# Heavy and light substitutions against an actinomycete zinc finger domain-containing protein

## The starting design

The target is a zinc finger domain-containing protein from Actinomycetes; the sequence may be one domain of it. The binder is an antibody Fv. Both are numbered sequentially along each chain shown.

Target: MNRVDIPEILELVGISATDIAITHWHTTIGHLGIATVREAIEIHQRANTFLPTAREILDIAADIHERDNPTLQPARRHAVMTAYTLTGSLNHACPRCGAKPGDTCTAVTGLEAHAPCVARLTRKTVAA

Starting design: VH: QVQLKQSGPGLVQPSQSLSITCTVSGFSLSLSNIHWVRQSPGKGLEWLGVIYAIDWESYNTPFTSRLSINKDNSKSQVFFKMNSLQSNDTAIYYCARGSSGSGSAMEYWGQGTLVTVSA VL: DILLTQSPVILSVSPGERVSFSCRASQSIDKYLHWYQQRTNGSPRLLIKYVEELESGIPSRFSGSGSGTDFTLSINSVESEDIADYYCQQRLGRLRTFGAGTKLELK

Everything here is computed: the structures are models, and each outcome is a forecast of how binding changes, not a laboratory measurement.

The starting design sits mainly on target helices rich in charge. From the heavy chain, CDR-H2 reaches Asp63, Glu66 and Arg67, while CDR-H3 hydrogen-bonds around Asn48, Glu56, Asp59 and Asp63. From the light chain, Arg91, Arg94 and Arg96 form salt bridges with target acids, and Glu53 pairs with target Arg55. Each problem below changes the baseline, meaning the best design so far.

## Heavy tyrosine 52 to arginine, heavy serine 100 to tyrosine

Problem: In CDR-H2, heavy Tyr52 rests against target Asp63 and hydrogen-bonds to it. In CDR-H3, heavy Ser100 hydrogen-bonds to Glu56, and its backbone bonds to Asn48. What happens with the substitutions tyrosine 52 to arginine and serine 100 to tyrosine together?

Solution: The design is predicted to bind far worse, and the baseline stays. The model cannot settle on how the binder sits, so no new contacts can be read. Arginine's positive charge should suit Asp63, so the old contacts do not explain the drop, nor is either substitution singled out.

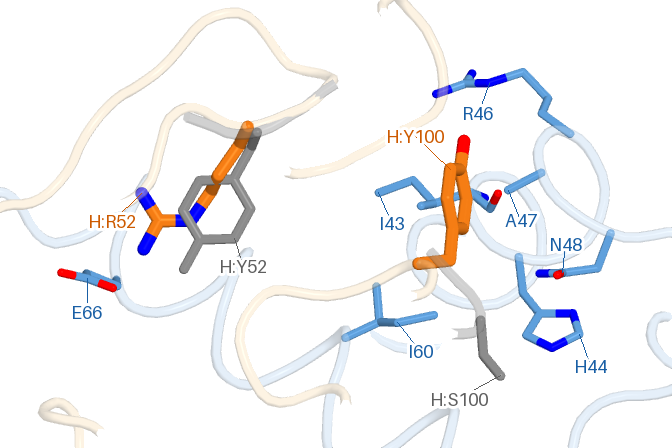
Close-up of heavy Tyr52 to arginine and Ser100 to tyrosine, laid onto the earlier pose, with old side chains gray, new ones orange, and target residues including Ile43, Asn48 and Glu66 blue. Only one of the repeated predictions is pictured each time, with dashes for its possible hydrogen bonds; the text goes by what most predictions agree on, which may be fewer bonds.

## Heavy tryptophan 56 to aspartate, light tyrosine 50 to glutamine

Problem: Heavy Trp56 in CDR-H2 lies over target Arg67 and Gln73. Light Tyr50 in CDR-L2 covers Arg55 and hydrogen-bonds to Asp59. Can aspartate at heavy 56 and glutamine at light 50 replace them?

Solution: This design ranks far below the baseline, which is kept. Its placement on the target is too uncertain to show new contacts. Both substitutions remove an aromatic ring, and that lost surface may be the cost, though the pair cannot be separated.

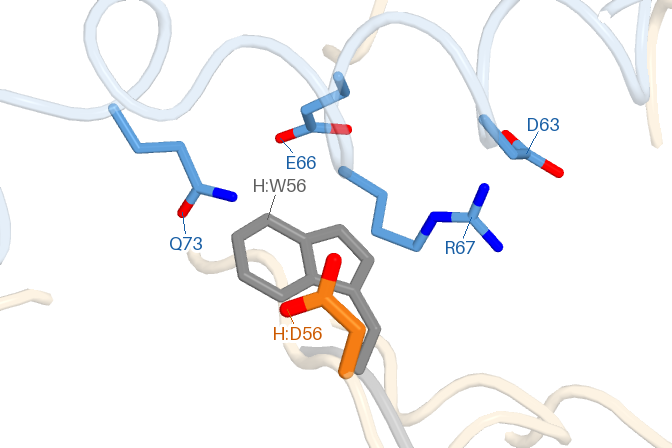
Close-up of heavy Trp56 to aspartate, laid onto the earlier pose, with target Asp63, Glu66, Arg67 and Gln73.

## Heavy leucine 31 to glutamate

Problem: Heavy Leu31, in CDR-H1, sits against target Arg46. Does leucine 31 to glutamate, which puts a negative charge near that arginine, help?

Solution: Predicted binding is severely reduced, so leucine stays in the baseline. No reliable arrangement emerges for Glu31. Opposite charges alone would suggest a gain; perhaps the loss of a nonpolar side chain matters more.

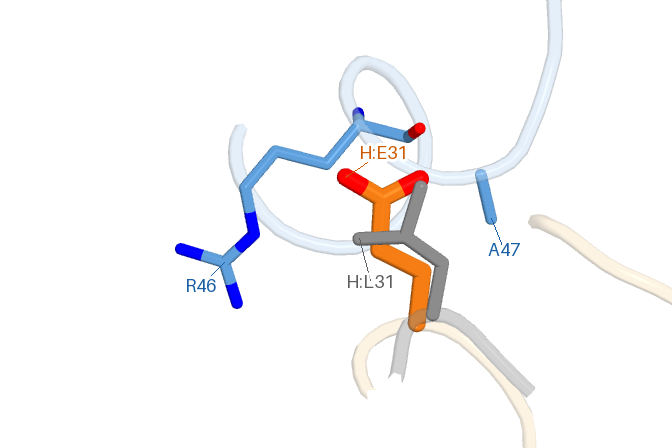
Close-up of heavy Leu31 to glutamate, laid onto the earlier pose, with target Arg46 and Ala47.

## Heavy leucine 31 to tryptophan, heavy serine 100 to glycine

Problem: Heavy Leu31 again starts against target Arg46, and heavy Ser100 bonds to Glu56 through its side chain and to Asn48 through its backbone. What if leucine 31 becomes tryptophan while serine 100 becomes glycine?

Solution: The design scores far below the baseline, which is unchanged. The modelled complex is again too uncertain to read. Glycine has no side chain with which to replace serine's bond to Glu56, which may contribute, but tryptophan's share is unknown.

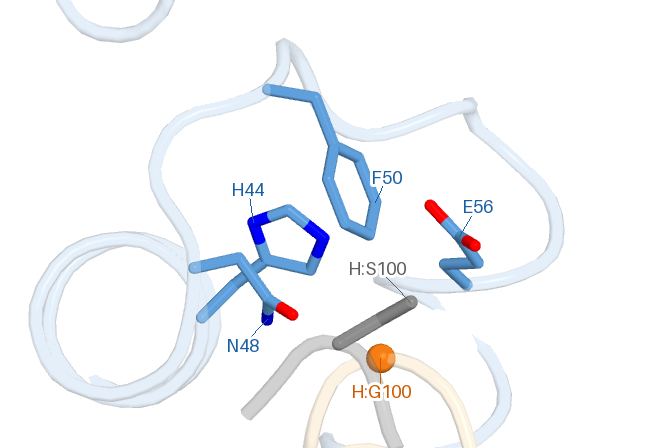
Close-up of heavy Ser100 to glycine, with target His44, Asn48, Phe50 and Glu56.

## Light tyrosine 32 to threonine

Problem: Light Tyr32, in CDR-L1, lies against target Leu58. What does tyrosine 32 to threonine do, giving up the ring for a small polar side chain?

Solution: The design is predicted to bind better and becomes the new baseline. Thr32 itself makes only faint contact with Asp59. Elsewhere, heavy Ser68 now rests against Arg77 and light Arg91 against Ala62, while heavy Ser102 loses its packing on Asp59 and light Arg94 its packing on Gln73. A smaller side chain may simply fit this spot better.

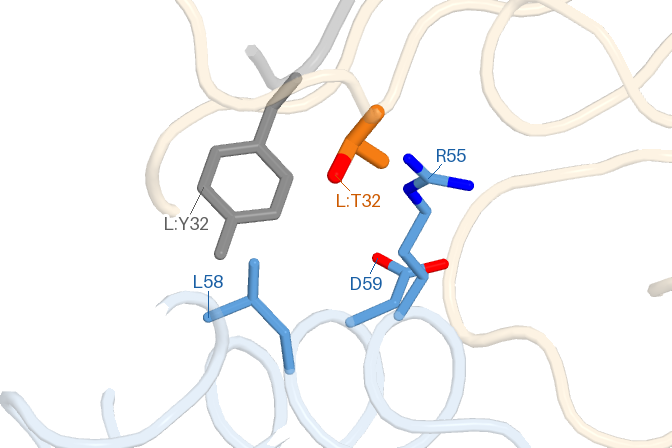
Close-up of light Tyr32 to threonine, with target Arg55, Leu58 and Asp59.

## Heavy serine 100 to tyrosine, light glutamate 52 to aspartate

Problem: In the new baseline, heavy Ser100 in CDR-H3 touches target Phe50, and light Glu52 in CDR-L2 has no lasting target contact. What follows from serine 100 to tyrosine with glutamate 52 to aspartate?

Solution: This design ranks higher and is carried forward. Heavy Tyr100 now lies against Ile43, Ile60 and Asp63, whereas light Asp52 still has no stable contact. Light Arg94 gains a hydrogen bond to the backbone of Asn69. In exchange, heavy Ser102 and Ser104 lose hydrogen bonds to Asp59, and light Tyr50 leaves Glu56. Tyrosine's larger aromatic surface against the isoleucines is a likely benefit, though the two substitutions are not tested apart.

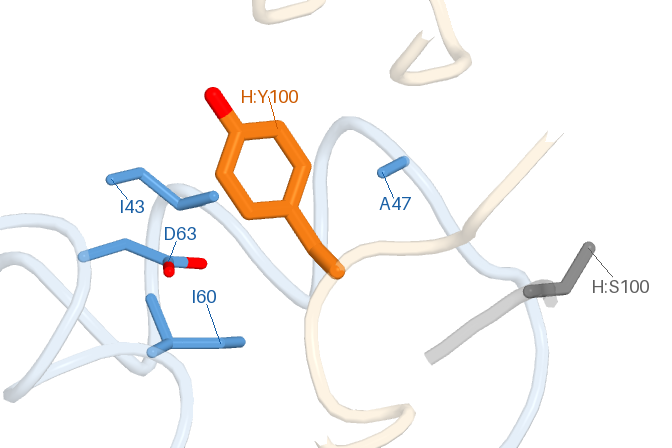
Close-up of heavy Ser100 to tyrosine, with the old binder laid onto the new pose and target Ile43, Ala47, Ile60 and Asp63.

## Heavy tyrosine 52 to arginine, light threonine 32 to phenylalanine

Problem: Heavy Tyr52 now hydrogen-bonds to target Asp63 and Glu66 and rests on Asp63; light Thr32 has no firm contact. How does the baseline respond to tyrosine 52 to arginine plus threonine 32 to phenylalanine?

Solution: Predicted binding is much reduced, and the baseline holds. Neither new side chain can be placed with confidence. Phenylalanine restores bulk at light 32, a possible cause, but this pair alone cannot show which substitution does the harm.

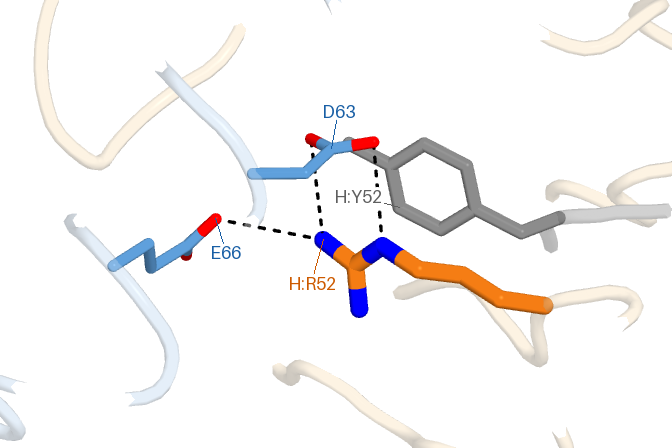
Close-up of heavy Tyr52 to arginine, with target Asp63 and Glu66.

## Heavy leucine 31 to valine, light lysine 31 to aspartate

Problem: Heavy Leu31 only grazes target Arg46 and Ala47, and light Lys31 in CDR-L1 grazes Arg55, a residue of like charge. Do leucine 31 to valine and lysine 31 to aspartate improve matters?

Solution: Predicted binding is essentially unchanged, so the baseline is retained. Heavy Val31 rests on Ala47, and light Asp31 forms a salt bridge with Arg55, as opposite charges should. Why this brings no gain is not evident from the contacts.

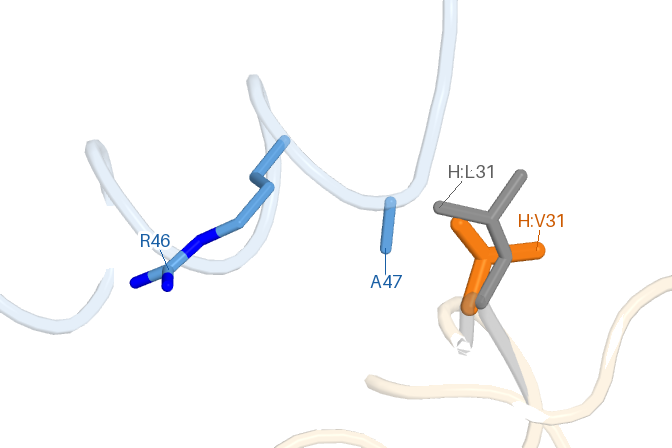
Close-up of heavy Leu31 to valine, with the old binder laid onto the new pose and target Arg46 and Ala47.

## Heavy tyrosine 59 to aspartate, light arginine 91 to isoleucine

Problem: Light Arg91, in CDR-L3, forms salt bridges with target Asp59, Asp63 and Glu66 and lies against Ala62. Heavy Tyr59, in CDR-H2, has no settled contact. What do tyrosine 59 to aspartate and arginine 91 to isoleucine do?

Solution: The design scores far below the baseline, which stays. The model finds no dependable placement. Isoleucine is uncharged and cannot keep arginine's salt bridges, a plausible reason, although Asp59 on the heavy chain may also play a part.

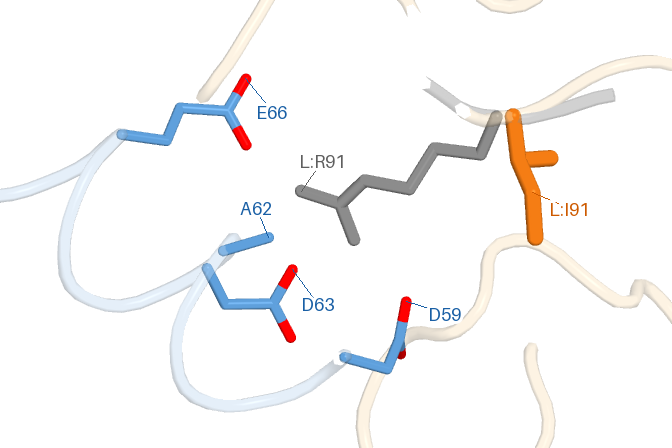
Close-up of light Arg91 to isoleucine, laid onto the earlier pose, with target Asp59, Ala62, Asp63 and Glu66.

## Heavy tyrosine 52 to phenylalanine, heavy glycine 101 to proline

Problem: Heavy Tyr52 hydrogen-bonds to target Asp63 and Glu66 while resting on Asp63. Heavy Gly101, in CDR-H3, lightly meets Glu56, Asp59 and Ile60. Does the interface tolerate tyrosine 52 to phenylalanine with glycine 101 to proline?

Solution: It is predicted to bind far worse, leaving the baseline in place. Phe52 still rests on Asp63 but, lacking a hydroxyl, loses the hydrogen bonds. Pro101 makes slight contact with His44 and Ile60. The binder shifts, heavy Tyr100 leaves Ile43 and Ile60, and heavy Gly103 loses its backbone bond to Asp59. The two causes remain entangled.

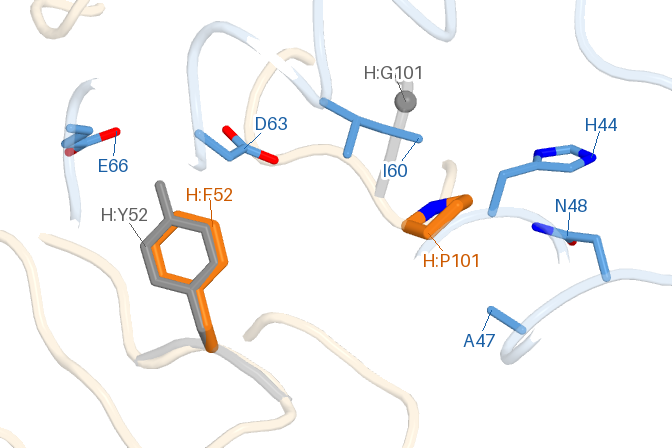
Close-up of heavy Tyr52 to phenylalanine and Gly101 to proline, with the old binder laid onto the new pose and target residues including His44, Ile60, Asp63 and Glu66.

## Light aspartate 30 to tyrosine

Problem: Light Asp30, in CDR-L1, forms a salt bridge with target Arg55 and a backbone hydrogen bond to it. Can aspartate 30 to tyrosine hold that arginine by surface contact instead?

Solution: The design ranks far lower, and aspartate remains in the baseline. Tyr30 does lie against Arg55, and light Tyr50 gains a hydrogen bond to Asp59. However, light Arg91 loses its salt bridge with Asp59, and heavy Gly103 its backbone bond there. Tyrosine's lack of negative charge opposite Arg55 probably contributes.

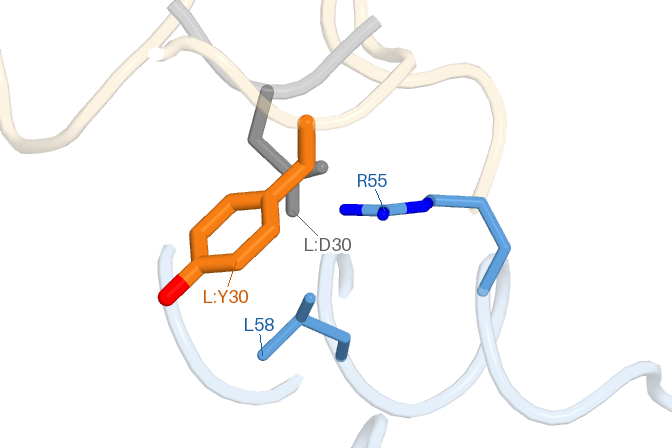
Close-up of light Asp30 to tyrosine, with target Arg55 and Leu58.

## Heavy tyrosine 100 to lysine, light aspartate 30 to asparagine

Problem: Heavy Tyr100 covers target Ile43, Ile60 and Asp63, and light Asp30 pairs with Arg55. What is the effect of tyrosine 100 to lysine alongside aspartate 30 to asparagine?

Solution: Predicted binding is reduced, so the baseline stands. The binder moves: Lys100 rests on Phe50 and Asn30 on Leu58. Heavy Ser102 and Ser104 gain hydrogen bonds to Asp59, yet light Lys31 comes near the like-charged Arg55. Losing an aromatic ring and a charge pair may outweigh the gains, in shares unknown.

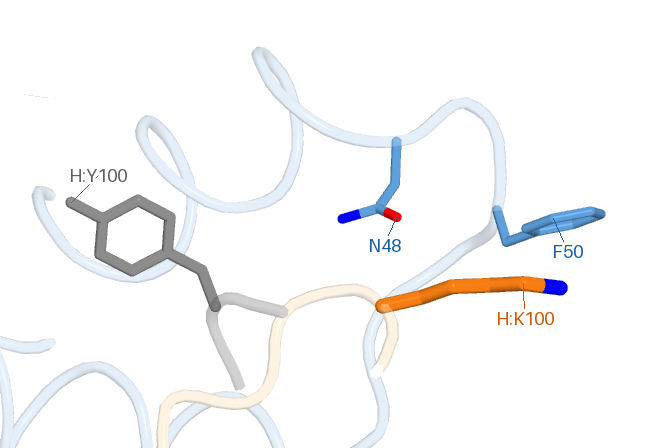
Close-up of heavy Tyr100 to lysine, with the old binder laid onto the new pose and target Asn48 and Phe50.

## Heavy tyrosine 52 to arginine, heavy isoleucine 54 to tryptophan

Problem: Heavy Tyr52 hydrogen-bonds to target Asp63 and Glu66, and nearby in CDR-H2 heavy Ile54 just reaches Ile43 and Arg46. What results from tyrosine 52 to arginine with isoleucine 54 to tryptophan?

Solution: The design scores above the baseline and replaces it. Arg52 stays against Asp63 and forms salt bridges with Asp63 and Glu66; Trp54 lies against Arg46 and Ala47. Heavy Tyr100 also reaches Ala47, and framework Asn83 meets Glu112. Positive charge facing two acids, plus a broader aromatic surface, likely helps, but the pair is not separated.

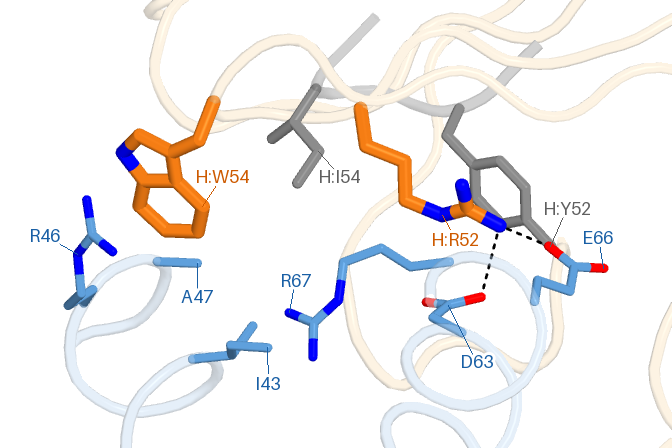
Close-up of heavy Tyr52 to arginine and Ile54 to tryptophan, with target residues including Arg46, Ala47, Asp63 and Glu66.

## Light threonine 32 to phenylalanine

Problem: Light Thr32 has no steady contact in the current baseline. Does threonine 32 to phenylalanine, now on its own, add useful surface?

Solution: It is predicted to bind far worse, and threonine is kept. Phe32 does lie against target Leu58, but the binder shifts, heavy Trp54 leaves Ala47 and heavy Asn83 leaves Glu112. The added bulk may be what disturbs the fit.

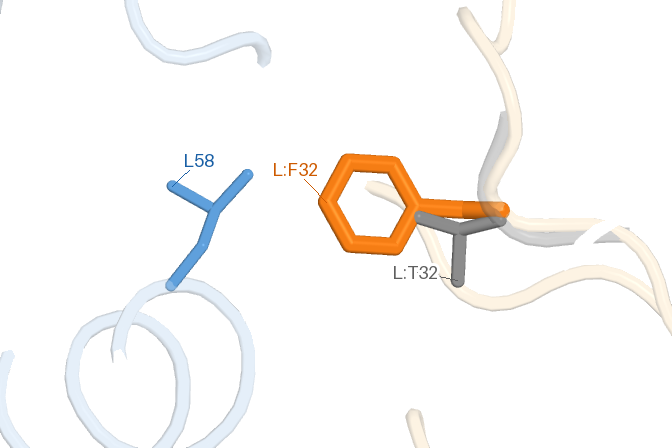
Close-up of light Thr32 to phenylalanine, with the old binder laid onto the new pose and target Leu58.

## Light aspartate 30 to tyrosine, light threonine 32 to phenylalanine

Problem: Light Asp30 now has only faint contact with target Leu58, and Thr32 has none that lasts. Do aspartate 30 to tyrosine and threonine 32 to phenylalanine work as a pair?

Solution: The design ranks far below the baseline, which is again unchanged. No trustworthy placement results. Phe32 alone is already harmful in this baseline, so its bulk may suffice to explain the drop; what Tyr30 adds is unclear.

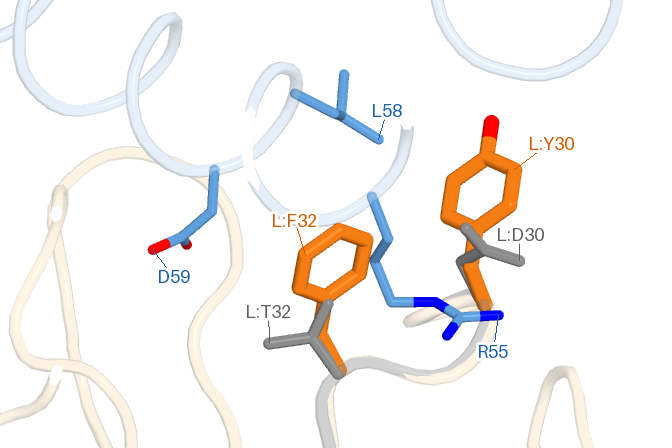
Close-up of light Asp30 to tyrosine and Thr32 to phenylalanine, laid onto the earlier pose, with target Arg55, Leu58 and Asp59.

## The best design

The overall best is the design that adds heavy Arg52 and Trp54 to heavy Tyr100, light Thr32 and light Asp52. It is predicted to bind far better than the starting design.

Final design: VH: QVQLKQSGPGLVQPSQSLSITCTVSGFSLSLSNIHWVRQSPGKGLEWLGVIRAWDWESYNTPFTSRLSINKDNSKSQVFFKMNSLQSNDTAIYYCARGSYGSGSAMEYWGQGTLVTVSA VL: DILLTQSPVILSVSPGERVSFSCRASQSIDKTLHWYQQRTNGSPRLLIKYVDELESGIPSRFSGSGSGTDFTLSINSVESEDIADYYCQQRLGRLRTFGAGTKLELK

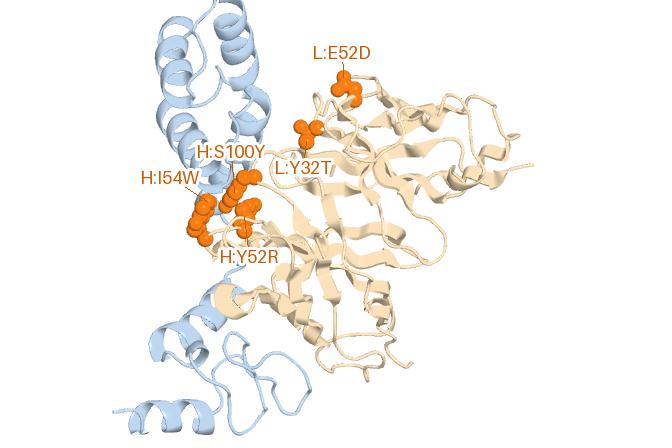
The whole final complex, with the target pale blue, the binder pale orange, and side chains that differ from the start as orange spheres.

## What this target wants from a binder

The predictions favor positive side chains facing the target's acids. Light Arg91 meets Asp59, Asp63 and Glu66, light Arg96 meets Glu66, and heavy Arg52 joins them at Asp63 and Glu66. Arginine at heavy 52 ranks higher only beside Trp54, in a baseline that already has Tyr100 and Thr32; two other combinations containing it fail.

They also favor aromatic surface from the heavy chain: Tyr100 over Ile43, Ala47 and Ile60, Trp54 over Arg46 and Ala47, and Trp56 over Ile43 and Arg67. Support for each comes from paired substitutions, so it is suggestive. At heavy 31, a modest nonpolar residue seems sufficient: valine with a light-chain change matches leucine, while glutamate alone fails.

On the light chain, position 32 gives the clearest lesson, since single substitutions test it: small threonine is favored over tyrosine and phenylalanine. Keeping Asp30 is also favored, as tyrosine alone there ranks far lower, and Glu53 still pairs with Arg55. The things to avoid are bulk at light 32, loss of charge at light 91 and, more tentatively, loss of the aromatic ring at heavy 56 or 100.